# Nanobody swaps against the MAM domain of rabbit zonadhesin

The target is a MAM domain of zonadhesin from the rabbit, Oryctolagus cuniculus, and the binder is a nanobody (VHH).

Target sequence: PQCVFEDAAHPFCDWLQASEDGGRWAWTDKDMLAQERSLMRESPHTGHHYIYLEADKFSRPGQSVRLVSRPFCAPGDVCVEFSYHMYGLGEGTTLQFLLGSPAGSTPVSLWNRVGSQSPDWLNASVTIPSGHQQPMQLVFEAIRGSNTAFVVAMSFILINHGTCHV

Starting nanobody: QVQLVETGGGLVQPGGSLRLSCTASGFSVKDNHMNWVRQAPGKGLEWLSSILDNLDVTLYADSVKGRFTISRDNAKNTLYLQMNSLQPDDTAVYFCAKRNYFLFGRDSYYWGQGTQVTVSS

Folding the sequences together gives this model.
Amino acid sequence: PQCVFEDAAHPFCDWLQASEDGGRWAWTDKDMLAQERSLMRESPHTGHHYIYLEADKFSRPGQSVRLVSRPFCAPGDVCVEFSYHMYGLGEGTTLQFLLGSPAGSTPVSLWNRVGSQSPDWLNASVTIPSGHQQPMQLVFEAIRGSNTAFVVAMSFILINHGTCHV
Amino acid sequence: QVQLVETGGGLVQPGGSLRLSCTASGFSVKDNHMNWVRQAPGKGLEWLSSILDNLDVTLYADSVKGRFTISRDNAKNTLYLQMNSLQPDDTAVYFCAKRNYFLFGRDSYYWGQGTQVTVSS
């Protein structure tokens, strides 16, 4: 379920969105978002596109959008790597990486960041340990904080077998 | 079965304080996005505050920021709303709400029965 967000025909690859309100992950050219947000720095991959949270489309703090992978099987450990950008004034703005399943149980949070992190793009890597026998679904959830003058963006999601290289 | 029971409402003078409690059963408040919402007479629902699951993140509507504080006691499985500097336009029925998480589609909420708060001299 890897995605680098560069295919204009399928900008989210096969990932699906779910939203509480009008907010969504939007796909755009890196140059256009930089003009609109001015806080963005260069993406850590070679592409020209990324996805970002349209936070101003939510009616209140605490509403969220989810980017959800298609179900897949992984009997061994899985390393998930992704790039993210979180910068601005929004108290409580949150990005979470969660592990869910088609069975509909509450997803388990594996990684989160709250608030402003860096004016630069950052990378994260998370090992999903073996023992999950159900098809898995990966979830990236962005939650609107107190102020929409805050950029939340992602530029790639990579998935490999085995533990993450430390 | 999910249940939410609000208590702590009542009559209070302007400038006064109340603490509302919401006791949950059938799920853990620690693991869920919990909310306080109110409905004033003849008005729609107004979201007031949220506390995010397993995080120390609290969020407030501008109308109550600085006066209201959301908190929880995980051992008692109870959500609280401390309300200070109450004014007559805070008069409403106050509800706690648990978010139902769906991977796809809109979120839905379980609601309590509500507790009446009346601010008047």

Residues are numbered sequentially along each chain, with no antibody numbering scheme. The site on the target is a face of β-strands bordered by loops. The strands present charged residues (Glu20, Arg66, Glu141), polar ones (Gln96, Asn112, Gln137) and hydrophobic ones (Leu16, Val68, Val114, Ile143), while the loops contribute Arg60, Pro61, Gly92, Pro107 and Gly145.

All complexes here are computer models, so every binding outcome is a prediction and not a measurement. Each trial makes one swap in the best design so far and is compared with that design.

## CDR1 and CDR2

Trial 1 is N35Y, in CDR1, where the binder's Asn35 makes no consistent contact with the target. Predicted affinity is lower, and Asn35 stays. The tyrosine only grazes target Glu20, Arg60 and Gly62, while binder Asp53 gains a hydrogen bond to target Gln96. The large ring may cost more to accommodate than these contacts repay.

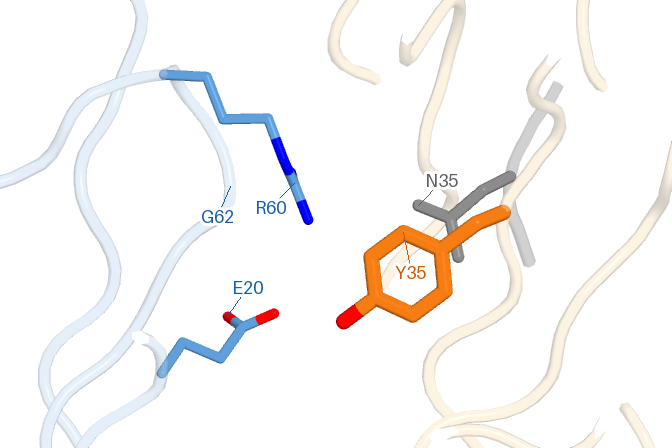
N35Y, with the old side chain in gray, the new one in orange, and target Glu20, Arg60 and Gly62 in blue. These views use one predicted model apiece and draw its polar contacts as dashes; the text counts only contacts that most of the models share.

Trial 2, L55H, moves to CDR2, where Leu55 lightly brushes target Thr94, Gln96 and Asn112. The variant ranks lower and is set aside. Its modelled placement is too uncertain to give contacts, so a poor fit of the rigid imidazole ring is only a guess at the cause.

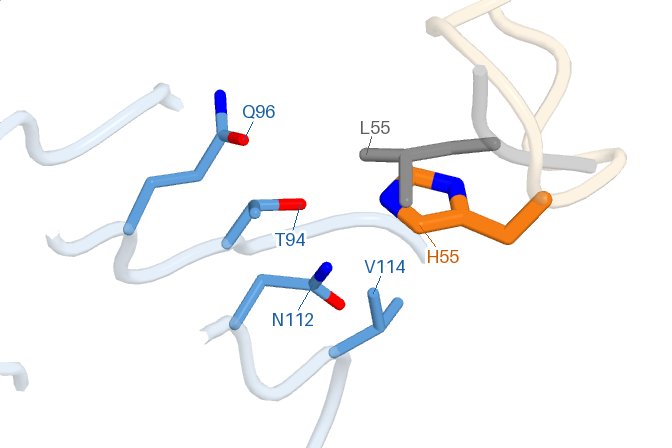
L55H beside target Thr94, Gln96, Asn112 and Val114.

Trial 3 is V57S. The binder's Val57 rests against target Gly92 and Val114. The serine variant is a far poorer predicted binder, and valine stays. No reliable pose emerges, but a small polar side chain would plausibly give up the nonpolar fit that valine's two methyl groups provide.

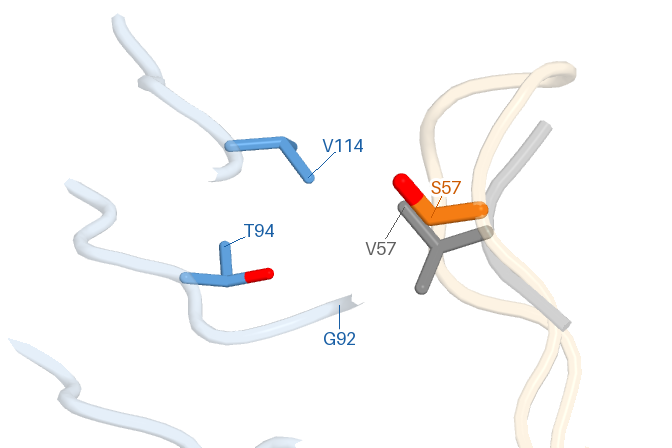
V57S with target Gly92, Thr94 and Val114.

## CDR3 and CDR2 along the strands

Trial 4, L103V, shortens a CDR3 leucine that lies against target Gln137. The ranking is essentially unchanged, and Leu103 is retained. Valine meets target Val68 instead, and the neighbouring binder residue Phe104 takes up contact with Gln137. The loop seems to trade one contact for another of similar worth.

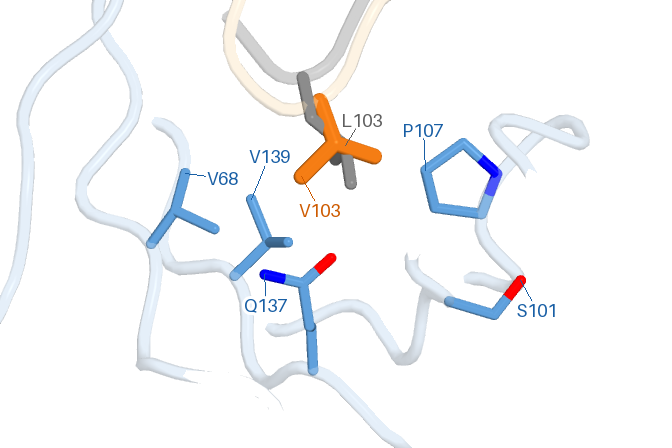
L103V among target Val68, Ser101, Pro107, Gln137 and Val139.

Trial 5 is L55T, at the CDR2 leucine that skims target Thr94, Gln96 and Asn112. Predicted affinity is higher, and this becomes the best design so far. Thr55 itself makes only glancing contact with target Asn112 and Val114, but binder Asn54 now hydrogen-bonds to target Gln96 and leans on Ser109. The benefit is probably indirect: a side chain more compact than leucine or histidine may let its neighbour settle onto the strands.

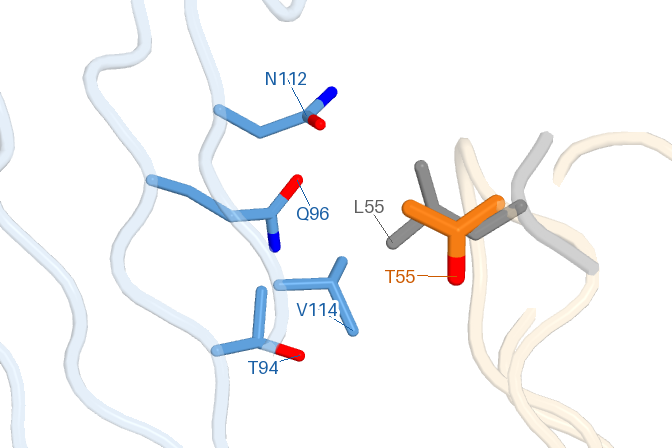
L55T beside target Thr94, Gln96, Asn112 and Val114.

Trial 6, V57I, adds one carbon to the binder valine that sits on target Gly92 and Val114. The design ranks far lower, and the swap is dropped. The complex cannot be modelled with confidence. Taken with the serine result, this suggests that hydrophobicity alone is not enough and that the space closely matches valine.

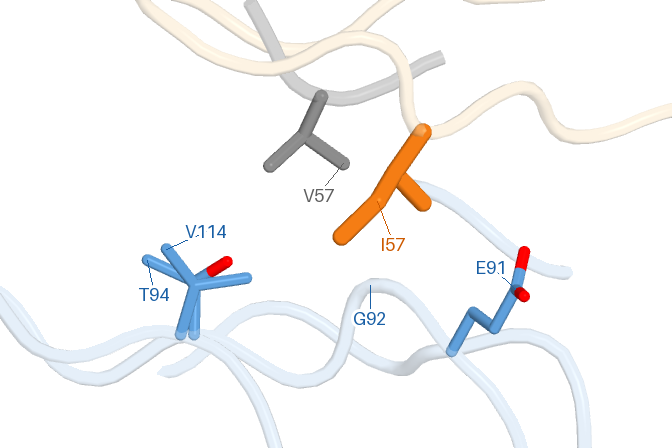
V57I with target Glu91, Gly92, Thr94 and Val114.

Trial 7 is D53N, which removes the charge from a CDR2 aspartate in marginal contact with target Gln96. Predicted affinity is about the same, so Asp53 remains. Asn53 forms a hydrogen bond to Gln96, but binder Asn54 loses its own bond to that residue. The gain and the loss appear to cancel.

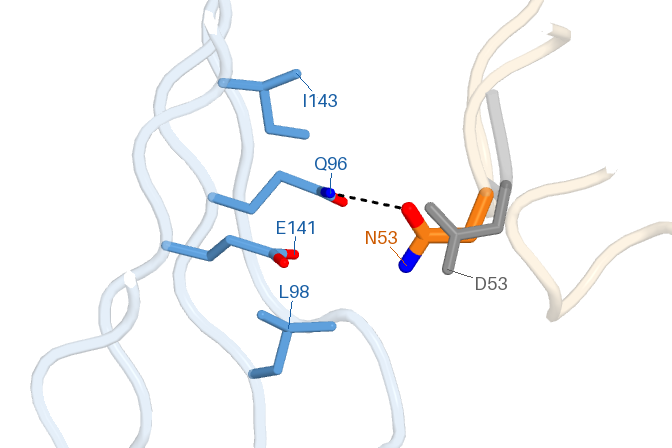
D53N near target Gln96, Leu98, Glu141 and Ile143.

## CDR3 and the charged patch

Trial 8 is R99H. The binder's Arg99 forms a salt bridge with target Glu141, while also lying close to the positive charge of target Arg66. Histidine makes a far poorer predicted binder and is not kept. There is no trustworthy pose to inspect, but a shorter, mostly neutral side chain is unlikely to preserve the salt bridge.

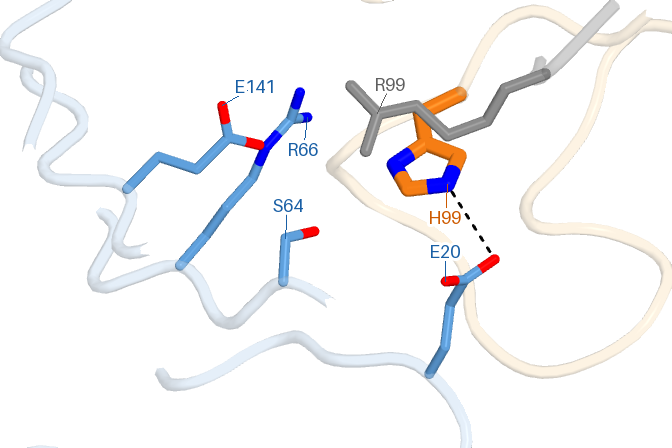
R99H with target Glu20, Ser64, Arg66 and Glu141.

Trial 9, R99Y, replaces the same partner of target Glu141 with a longer aromatic residue bearing a hydroxyl. Predicted affinity is far lower, and Arg99 stays. The binder's placement is again uncertain. Both swaps remove a positive charge from beside target Arg66, so the pairing with Glu141 seems to be worth more than any relief from repulsion.

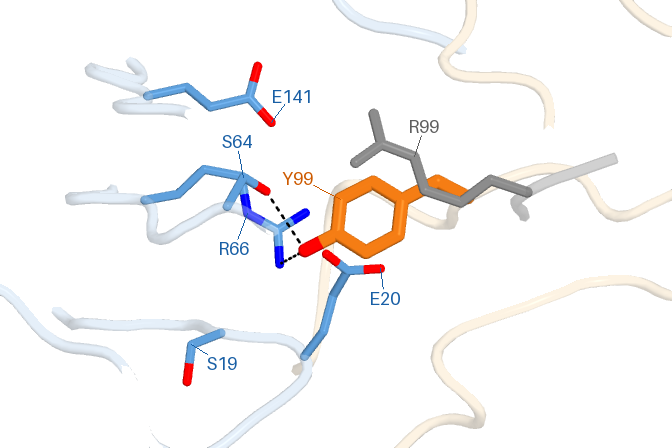
R99Y with target Ser19, Glu20, Ser64, Arg66 and Glu141.

Trial 10 is Y101F. In the best design so far, binder Tyr101 lies against target Arg66 and Pro107. The variant ranks higher, and Y101F is carried forward with L55T. Phe101 keeps both contacts and also reaches target Leu98. Removing the hydroxyl probably suits this partly nonpolar spot while preserving a flat ring against the arginine.

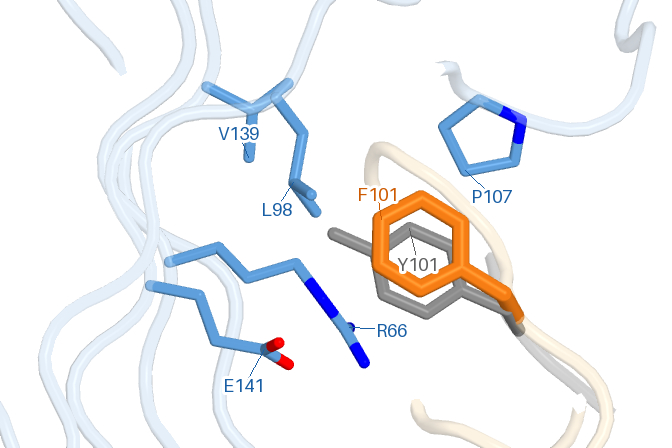
Y101F among target Arg66, Leu98, Pro107, Val139 and Glu141.

Trial 11, R106W, changes a CDR3 arginine that rests on target Glu20 and hydrogen-bonds to its backbone. The design ranks about level, and Arg106 is retained. Tryptophan only brushes target Arg60, and contacts shift along the loop. The backbone hydrogen bond to target Arg66 passes from binder Phe102 to Phe101, Phe102 meets target Gly104 and Ser105, and binder Phe104 leaves target Leu16 and Val68. CDR3 may have found a different arrangement of similar value.

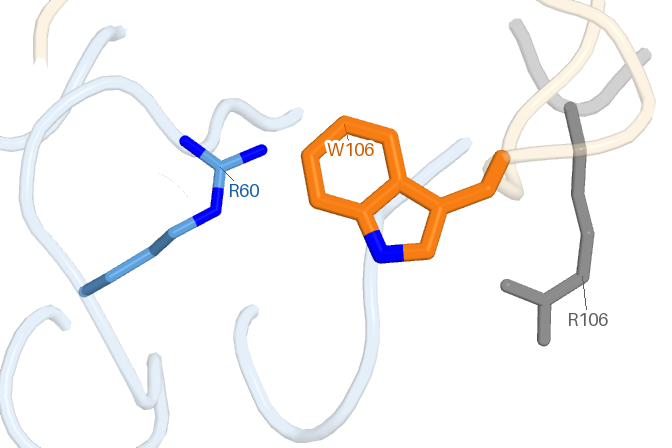
R106W near target Arg60, with the old binder laid onto the new pose.

## CDR2 across the target's loops and strands

Trial 12 is L59V. The binder's Leu59 spans Pro61 and Gly145, which belong to two different target loops. Predicted affinity is far lower, so leucine stays. Val59 still touches Pro61 but loses Gly145, which suggests that leucine's extra length is needed to reach both loops.

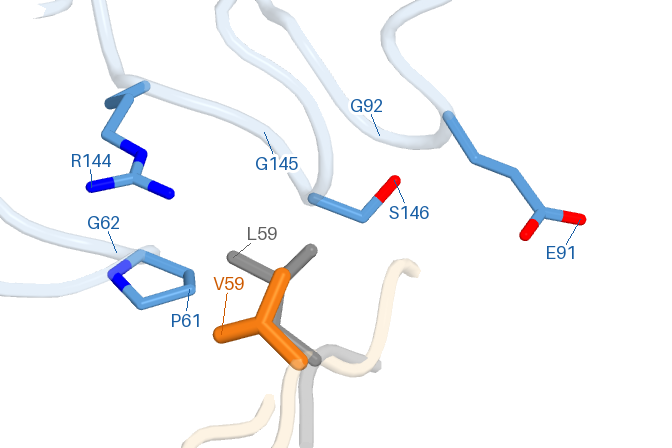
L59V with target Pro61, Gly62, Gly92, Arg144 and Gly145.

Trial 13, D53G, removes the side chain of the binder aspartate that just reaches target Gln96. The result is a better predicted binder, and D53G joins L55T and Y101F. Gly53 has equally faint contact with Gln96, and the changes lie elsewhere. Binder His33 gains a hydrogen bond to target Glu141, binder Asn54 gains a backbone hydrogen bond to target Asn112, and binder Arg99 comes against target Glu20. Binder Asp107 no longer sits close to the like charge of Glu20, although binder Phe104 loses target Val68. Glycine's small size and backbone freedom may let the nanobody seat itself better, which simply neutralizing the charge with asparagine does not achieve.

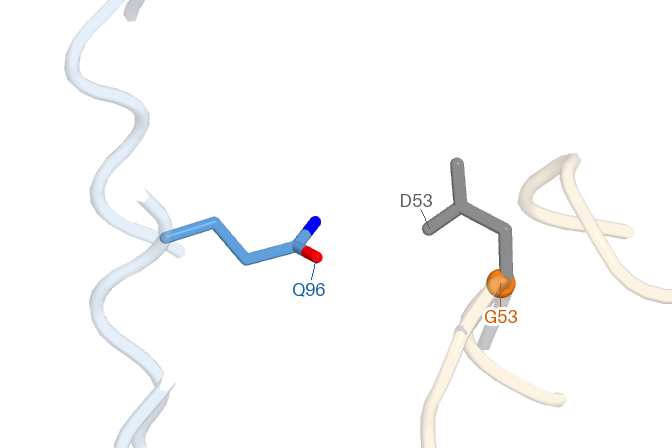
D53G beside target Gln96.

Trial 14 is V57N, placing an amide where the binder's valine meets target Gly92 and Val114. It ranks far lower and is discarded. Asn57 keeps both contacts and adds hydrogen bonds to target Thr94 and the backbone of Gly92, so the contacts alone do not explain the result. Stripping water from the amide may cost more than those bonds return, consistent with a position that prefers a small nonpolar group.

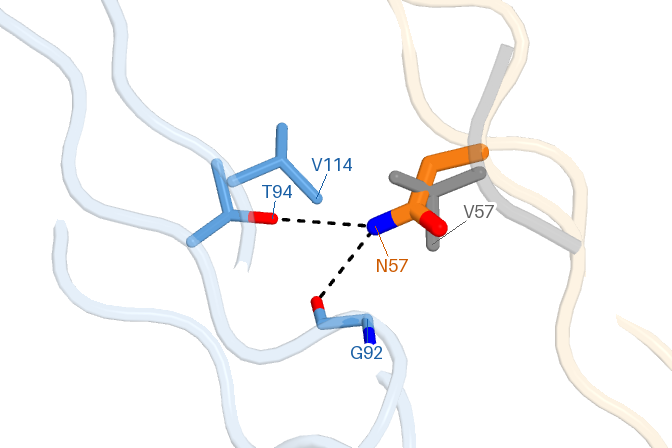
V57N with target Gly92, Thr94 and Val114.

## The aromatic residues of CDR3

Trial 15, F104Y, adds a hydroxyl to the binder ring that lies on target Leu16 and Gln137. Predicted affinity hardly changes, and Phe104 stays. Tyr104 has no persistent target contact. Since losing these contacts costs so little, they probably contribute only modestly.

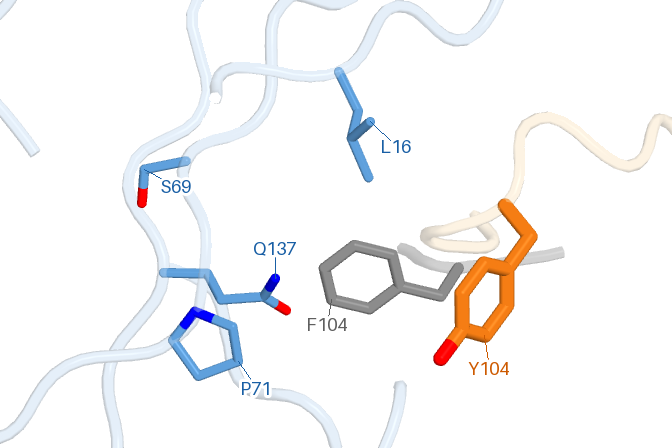
F104Y near target Leu16, Ser69, Pro71 and Gln137.

Trial 16 is F101L. In the best design so far, the one steady partner of binder Phe101 is target Arg66. Leucine gives a far poorer predicted binder, and phenylalanine is kept. Leu101 touches target Pro107 in place of Arg66. Tyrosine and phenylalanine both lie against that arginine, so the likely loss is an aromatic face, perhaps a cation–π interaction, that leucine cannot supply.

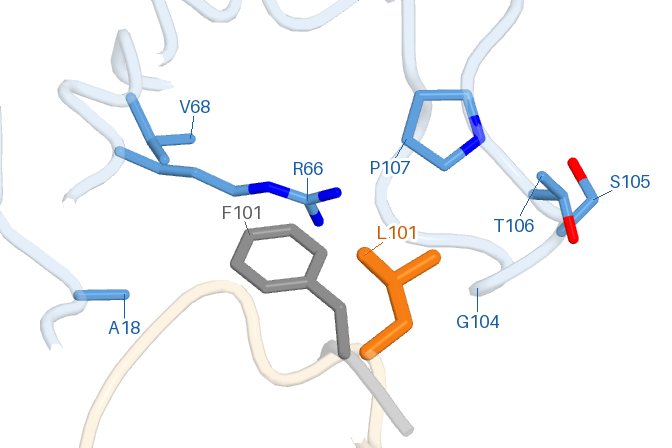
F101L among target Ala18, Arg66, Val68, Thr106 and Pro107.

## The whole interface

The best design overall is the one from trial 13, carrying D53G, L55T and Y101F. It ranks far higher than the starting nanobody, and its interface is modelled with confidence.

Final nanobody: QVQLVETGGGLVQPGGSLRLSCTASGFSVKDNHMNWVRQAPGKGLEWLSSILGNTDVTLYADSVKGRFTISRDNAKNTLYLQMNSLQPDDTAVYFCAKRNFFLFGRDSYYWGQGTQVTVSS

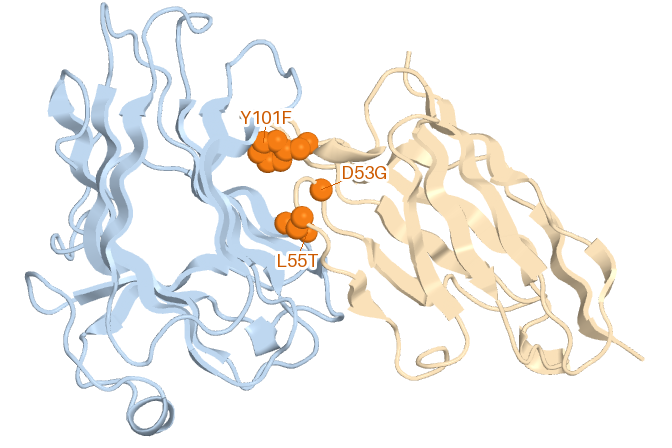
The final complex, with the target in pale blue, the binder in pale orange, and the changed residues Gly53, Thr55 and Phe101 as orange spheres.

At the target's charged patch, the predictions favor an arginine at binder position 99 and an aromatic ring at 101. In the final model, Arg99 forms salt bridges with target Glu20 and Glu141 and a hydrogen bond to Ser64. Binder Tyr109 and His33 add hydrogen bonds to those two glutamates, respectively. Against target Arg66, phenylalanine at 101 ranks above tyrosine and far above leucine.

In CDR2, the predictions favor nonpolar side chains of closely matched size: Val57 on target Gly92 and Val114, and Leu59 reaching across target Pro61 and Gly145. Binder Leu52 and framework Trp47 also make contact, though no trial tests them. Positions 53 and 55 hardly touch the target and do best with glycine and threonine among the residues tried, apparently by helping other residues form hydrogen bonds. CDR3 positions 103, 104 and 106 each tolerate the one swap made there.

The changes to avoid, by these predictions, are removing the charge at binder position 99, losing the ring at 101, shortening 59, making 57 larger or polar, and placing tyrosine at 35 or histidine at 55. Extra hydrogen bonds in a model do not by themselves mean higher predicted affinity, especially where a polar group displaces a well-fitted nonpolar one.